# Side-chain replacements in a nanobody against Immunity protein 35

Target, Immunity protein 35 from Flavobacteriales: MLTEQQVIEIAEKYVKKRSAKSKYDLVILDNEAIKKPYGIIFFYNTKKYNDTRNDDDNTLLGNAPFLLENKTGNIVVFGTSKSEEYYIQEYEAGRFTNILGLNSSLE

Starting nanobody (numbered sequentially, not by an antibody scheme): QVQLVESGGGLVQPGGSLRLSCVASGFTFSGLSFKIAGWFRQAPGKEREGLSLILGDNDGTTSYSDSVKGRFTISRDNAKNTVYLQMNSLKPEDTAVYYCVARLREGSRYYDYWGQGTQVTVSS

Folding the sequences together gives this model.
């Protein structure tokens, strides 16, 4: 089972990889992560939005939260069309594969 | 109920043009809840690619990915509650399902709404 630090390191690598594919400097959002017994759910956005938290800077479409599973190191990409509570519920119920259809392109 | 519906896809020869439409219902592109819209595409076996964005501000600021800059133009007609993508000089590599997306602010949260997509096929 991965430590919390190992989970965070993998999550930061994922976000840096997505940043490299885009014109944006992408970061994990401060103080937004959700800890669970099975891993950590991370939110990300542009560095500008993270620094300002201004409504006008929240323009990164499809920046889905993602779960980093602590047993496997796998990344499970959620979505931006529903609340994070909805995706957490679907994941915990084992129904998650139906949620990714519209947002899977951001993996 | 928020809904986005794309239309205008089809089969076109290389070098041709298409105009995609994205009609919104359940919100207005002139409304305060609307923040940004964009066009994405996904080819079989590939990740979804962002193509163009248009802001909800009064200036209607636009941006484009390098892959489509100069060939594609995003625009918005608030009276028709529609966002357009004019696609010129089409290439076989533009073949994909094209999706319209809009981000709305609902209370303290932001939600992205995606259309069902419209197929564009560029083939001789």
């Amino acid at each position: 089972m991965l430590t919390e630090q190992q989970v965070i390191e993998i999550a930061e690598k994922y976000v840096k990889k997505r940043s490299a594919k885009s014109k944006y400097d992408l970061v994990i959002l401060d103080n937004e992560a959700i800890k669970k017994p099975y891993g950590i759910i991370f939110f990300y956005n542009t560095k500008k939005y993270n620094d300002t938290r201004n409504d006008d800077d929240n323009t990164l479409l499809g920046n889905a939260p993602f779960l980093l599973e602590n047993k496997t190191g796998n990344i499970v990409v959620f979505g931006t069309s529903k609340s994070e509570e909805y995706y957490i519920q679907e994941y915990e119920a084992g129904r998650f594969t139906n949620i990714l259809g519209l947002n899977s392109s951001l993996e | 109920q928020v809904q986005l519906v794309e239309s205008g896809g089809g089969l076109v020869q290389p070098g041709g043009s298409l105009r995609l439409s994205c009609v919104a219902s359940g919100f207005t592109f002139s409304g305060l809840s609307f923040k940004i819209a964009g066009w994405f595409r996904q080819a079989p076996g590939k990740e979804r690619e962002g193509l163009s964005l248009i802001l909800g501000d009064n200036d209607g600021t636009t941006s484009y990915s390098d892959s489509v800059k100069g060939r594609f133009t995003i625009s918005r007609d608030n009276a028709k509650n529609t966002v357009y993508l004019q696609m010129n000089s089409l290439k076989p590599e533009d073949t994909a399902v094209y999706y319209c997306v809009a981000r709305l602010r609902e209370g303290s949260r932001y939600y992205d709404y995606w259309g069902q997509g419209t197929q564009v096929t560029v083939s001789s």

All structures and effects on binding described here are computed, not measured.

1. Binder Y111, in CDR3, rests against target K82. What does the replacement Y111K do? Prediction: The effect is strongly negative, and the starting design stays. The mutant has no reliable modelled position on the target. Lysine probably costs an aromatic contact while bringing a like charge close to K82.

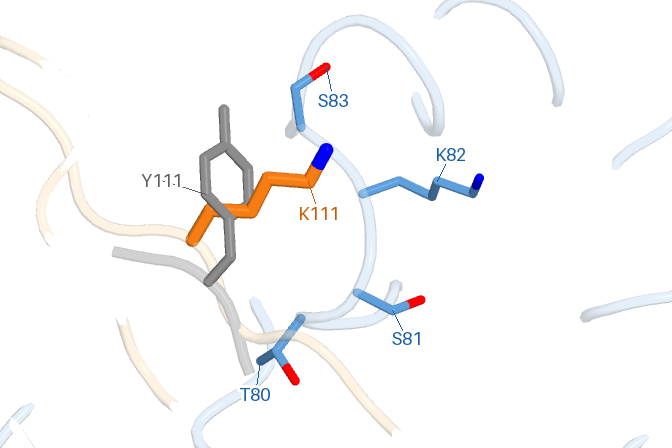
Y111K near target T80, S81, K82 and S83, with the old side chain gray, the new one orange and target residues blue. These views use one predicted model apiece and draw its polar contacts as dashes; only those that persist from model to model count as bonds in the text.

2. Binder R105, in CDR3, touches target D55 and forms a salt bridge with it. How does R105K fare? Prediction: It is expected to be beneficial, and this mutant becomes the best design so far. Lysine keeps both interactions. Elsewhere, binder R103 gains a hydrogen bond to the backbone of target N58, while binder K35 loses its salt bridge to D55. This exchange does not clearly explain the gain.

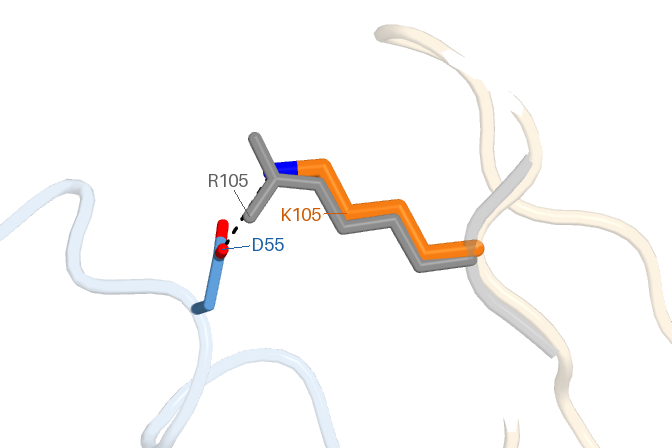
R105K beside target D55.

3. Binder I36, in CDR1, lies against target T59 and L61. What follows from I36K? Prediction: The modelled complex is greatly destabilized, with no dependable arrangement of the partners. A long, charged side chain is probably hard to accommodate beside the hydrophobic L61.

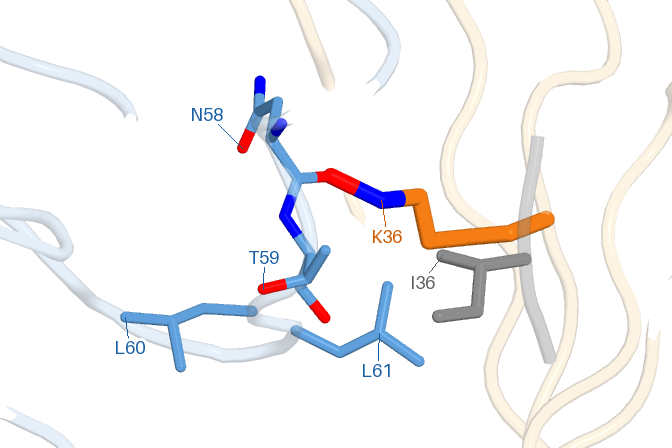
I36K with target N58, T59, L60 and L61.

4. Binder R103, in CDR3, hydrogen-bonds to target N58 and N63 and to the backbone of N58 and L60, and also touches L61. What is the effect of R103F? Prediction: It is strongly deleterious. No convincing docking emerges, presumably because a phenyl ring cannot supply arginine's hydrogen bonds.

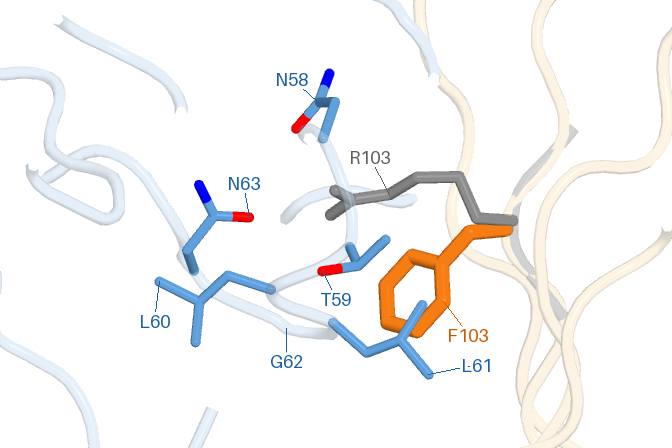
R103F, laid onto the earlier design's pose, with target residues N58 through N63.

5. Binder Y110, in CDR3, hydrogen-bonds to target D55 and leans on target N58. What happens with Y110S? Prediction: The effect is large and negative. The binder shifts, leaving serine only grazing target F43, N63, P65 and T80. Binder K35 and W114 gain contacts, but binder K105 loses its salt bridge to D55 and binder R103 its contact with target L61. The ring may help hold CDR3 in place.

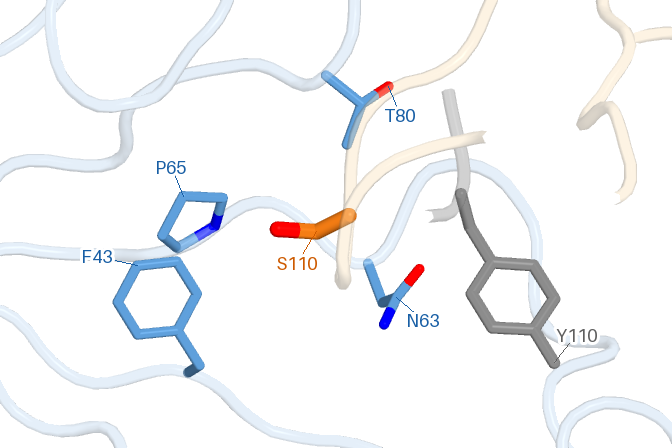
Y110S with target F43, N63, P65 and T80, the old binder laid onto the new pose.

6. How does Y111N fare, at the binder tyrosine that meets target K82? Prediction: It is deleterious. Asparagine makes no lasting target contact. Despite new contacts from binder F40 and W114, CDR3 loses a salt bridge to target E84 and hydrogen bonds to the target backbone at N58 and G62. This suggests that the ring also supports its neighbors.

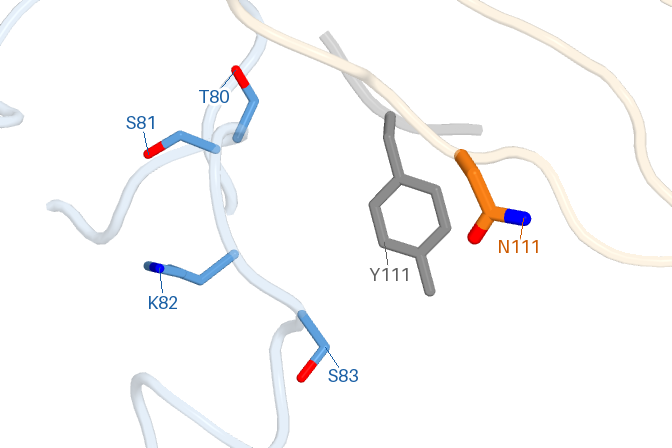
Y111N near target T80, S81, K82 and S83.

7. Binder R109, in CDR3, forms salt bridges with E84 and E85 on a target helix. What does R109N do? Prediction: It is expected to destabilize the complex severely. The mutant cannot be placed with confidence, probably because a short, neutral side chain cannot pair with the two glutamates.

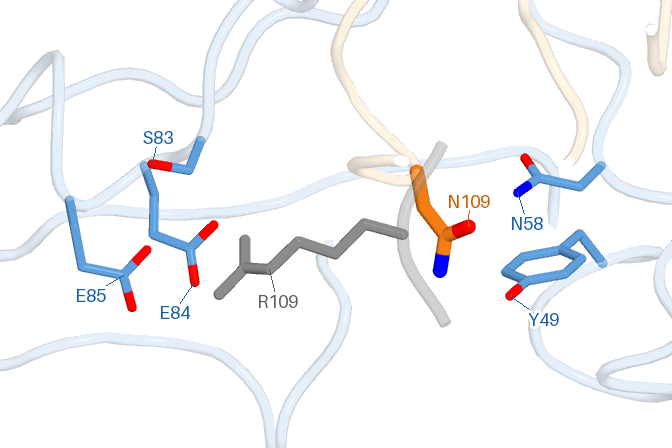
R109N, laid onto the earlier design's pose, with target Y49, N58, S83, E84 and E85.

8. Binder D112, in CDR3, sits against target T80 and uses its side chain and backbone to hydrogen-bond with target G62, T80 and S81. What comes of D112Y? Prediction: The effect is strongly negative. No trustworthy model of the complex results. Tyrosine is likely too bulky for the close polar network that aspartate makes between these loops.

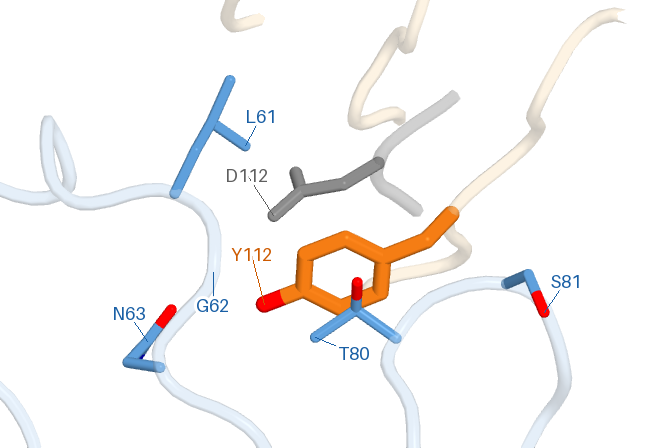
D112Y among target L61, G62, N63, T80 and S81.

9. Binder I36 contacts target T59 and L61. How does I36A fare? Prediction: It is strongly beneficial and joins R105K in the best design so far. Alanine touches only T59, which binder L55 now reaches too, while binder R103 gives up its bond to the backbone of target N58. A smaller side chain may let the target loop settle closer, which would also fit the poor result with lysine.

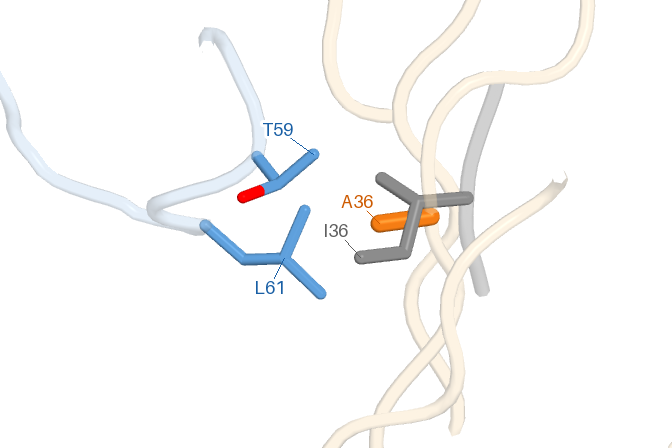
I36A beside target T59 and L61.

10. Binder Y110 now lies against target D55 and N58 and hydrogen-bonds to D55. What does Y110F do? Prediction: It stabilizes the modelled complex and is carried forward with R105K and I36A. Phenylalanine keeps both packing contacts without the hydrogen bond, and binder R48 loses a salt bridge to target E107. Together with the serine mutant, this suggests that the ring matters more than the hydroxyl, though the contacts do not explain the improvement.

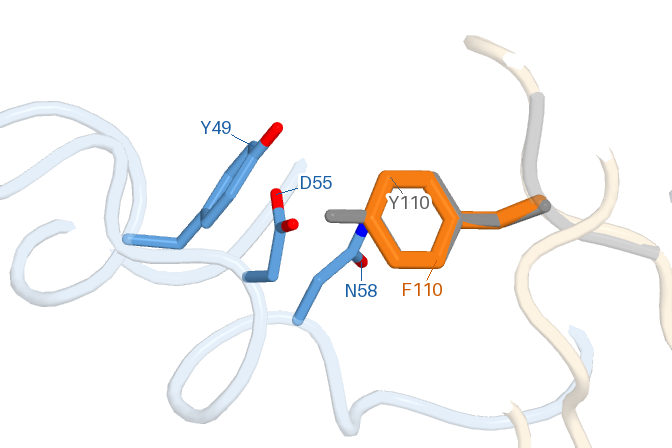
Y110F with target Y49, D55 and N58.

11. Binder Y111 still rests on target K82. What is the effect of Y111F? Prediction: It is neutral, so tyrosine stays. Phenylalanine makes the same contact. Since lysine and asparagine both fare poorly here, the aromatic ring appears to be the useful part.

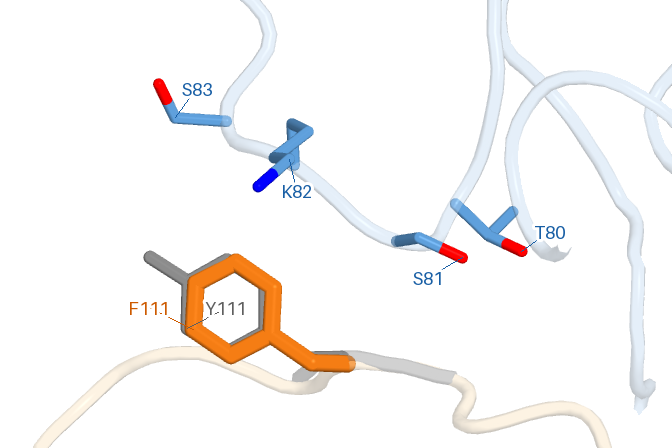
Y111F near target T80, S81, K82 and S83.

12. Binder R103 now touches target N58 and L61 and hydrogen-bonds to target N58, N63 and the L60 backbone. What happens with R103L? Prediction: The replacement is strongly deleterious. Leucine meets target T59 and L61 but makes none of those bonds. Binder K35 also loses a salt bridge to target D56, and binder D112 its bond to target S81. As with phenylalanine, hydrophobic contact seems a poor substitute for the polar network.

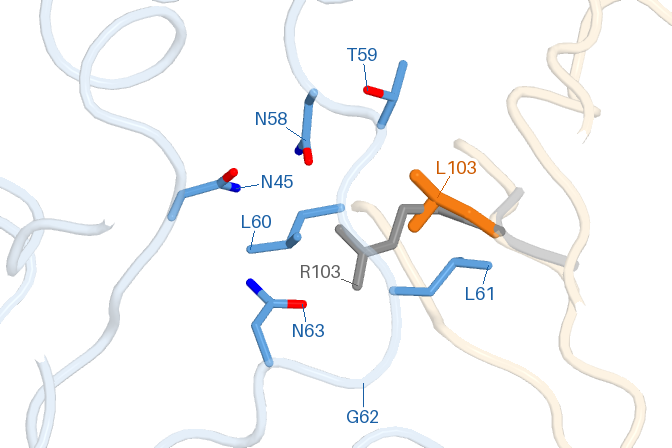
R103L with target N45 and N58 through N63.

13. Binder D57, in CDR2, has no persistent contact with the target. What does D57G do? Prediction: Little changes, and aspartate stays. Glycine also finds no steady partner, and a new hydrogen bond from binder S63 to target Y24 brings no evident advantage.

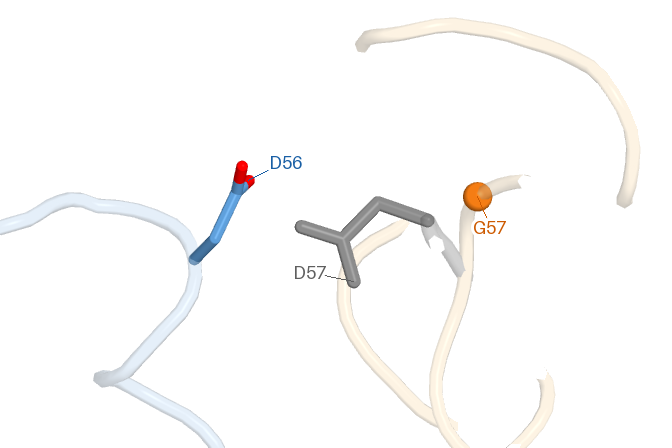
D57G near target D56.

14. What about D57H, at the same unengaged binder position? Prediction: The effect is neutral, and the replacement is not kept. Histidine reaches target D56, but this contact may be too peripheral to matter.

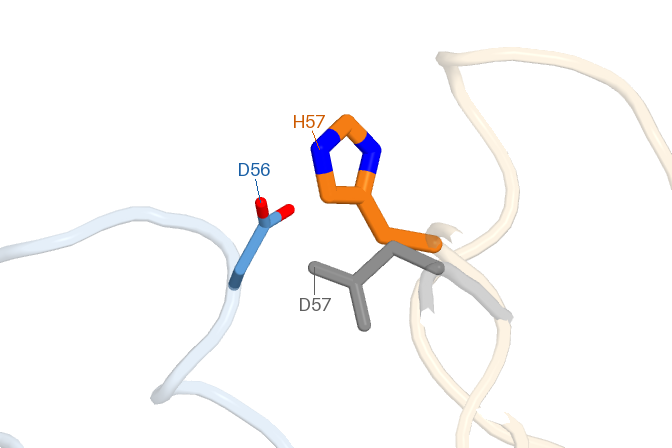
D57H near target D56.

15. How does D57Y compare with the binder's unpartnered aspartate? Prediction: The modelled complex is about as stable, leaving the best design so far unchanged. Tyrosine also rests against target D56. The position seems tolerant of both size and loss of charge.

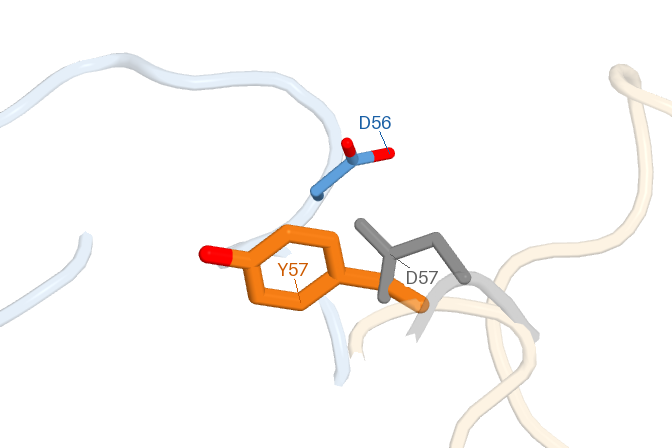
D57Y near target D56.

16. Binder F110 lies against target D55 and N58. What follows from F110L? Prediction: The effect is negative, so phenylalanine stays. Leucine touches the same residues, and binder R103 even regains its bond to the N58 backbone, so the contacts alone do not explain the loss. A flat ring may fit this surface better than a branched chain.

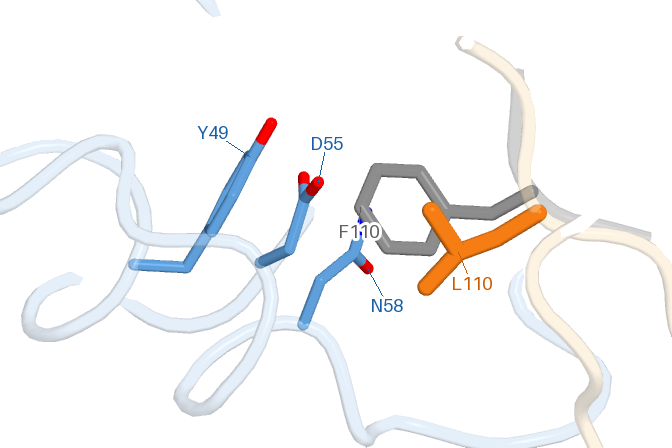
F110L with target Y49, D55 and N58.

The best design overall carries I36A, R105K and Y110F. Their combined predicted effect is strongly positive relative to the start, and the interface is modelled with confidence.

Final nanobody: QVQLVESGGGLVQPGGSLRLSCVASGFTFSGLSFKAAGWFRQAPGKEREGLSLILGDNDGTTSYSDSVKGRFTISRDNAKNTVYLQMNSLKPEDTAVYYCVARLKEGSRFYDYWGQGTQVTVSS

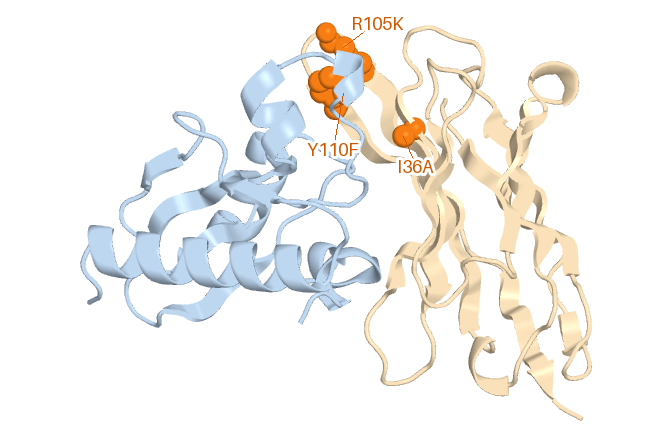
The whole final complex, with the target pale blue, the binder pale orange and the side chains that differ from the start as orange spheres.

What does this target want from a binder? The predictions favor an interface carried largely by CDR3, with three charged anchors: R103 to hydrogen-bond with the target's N58–N63 loop, R109 to pair with target E84 and E85, and D112 to link target G62, T80 and S81. Opposite target D55, lysine is preferred to arginine at binder position 105.

They also favor two aromatic rings on the binder: phenylalanine at 110, against target D55 and N58, and tyrosine or phenylalanine at 111, against target K82. Binder position 36 does best with the small alanine beside target T59. Binder F40, L53 and V101 give target L61 hydrophobic neighbors, although no mutant tests them, and binder position 57 accepts every residue tried.

The predictions argue against lysine at binder position 36, nonaromatic residues at 110 or 111, hydrophobic replacements at 103, a short neutral side chain at 109 and a bulky ring at 112.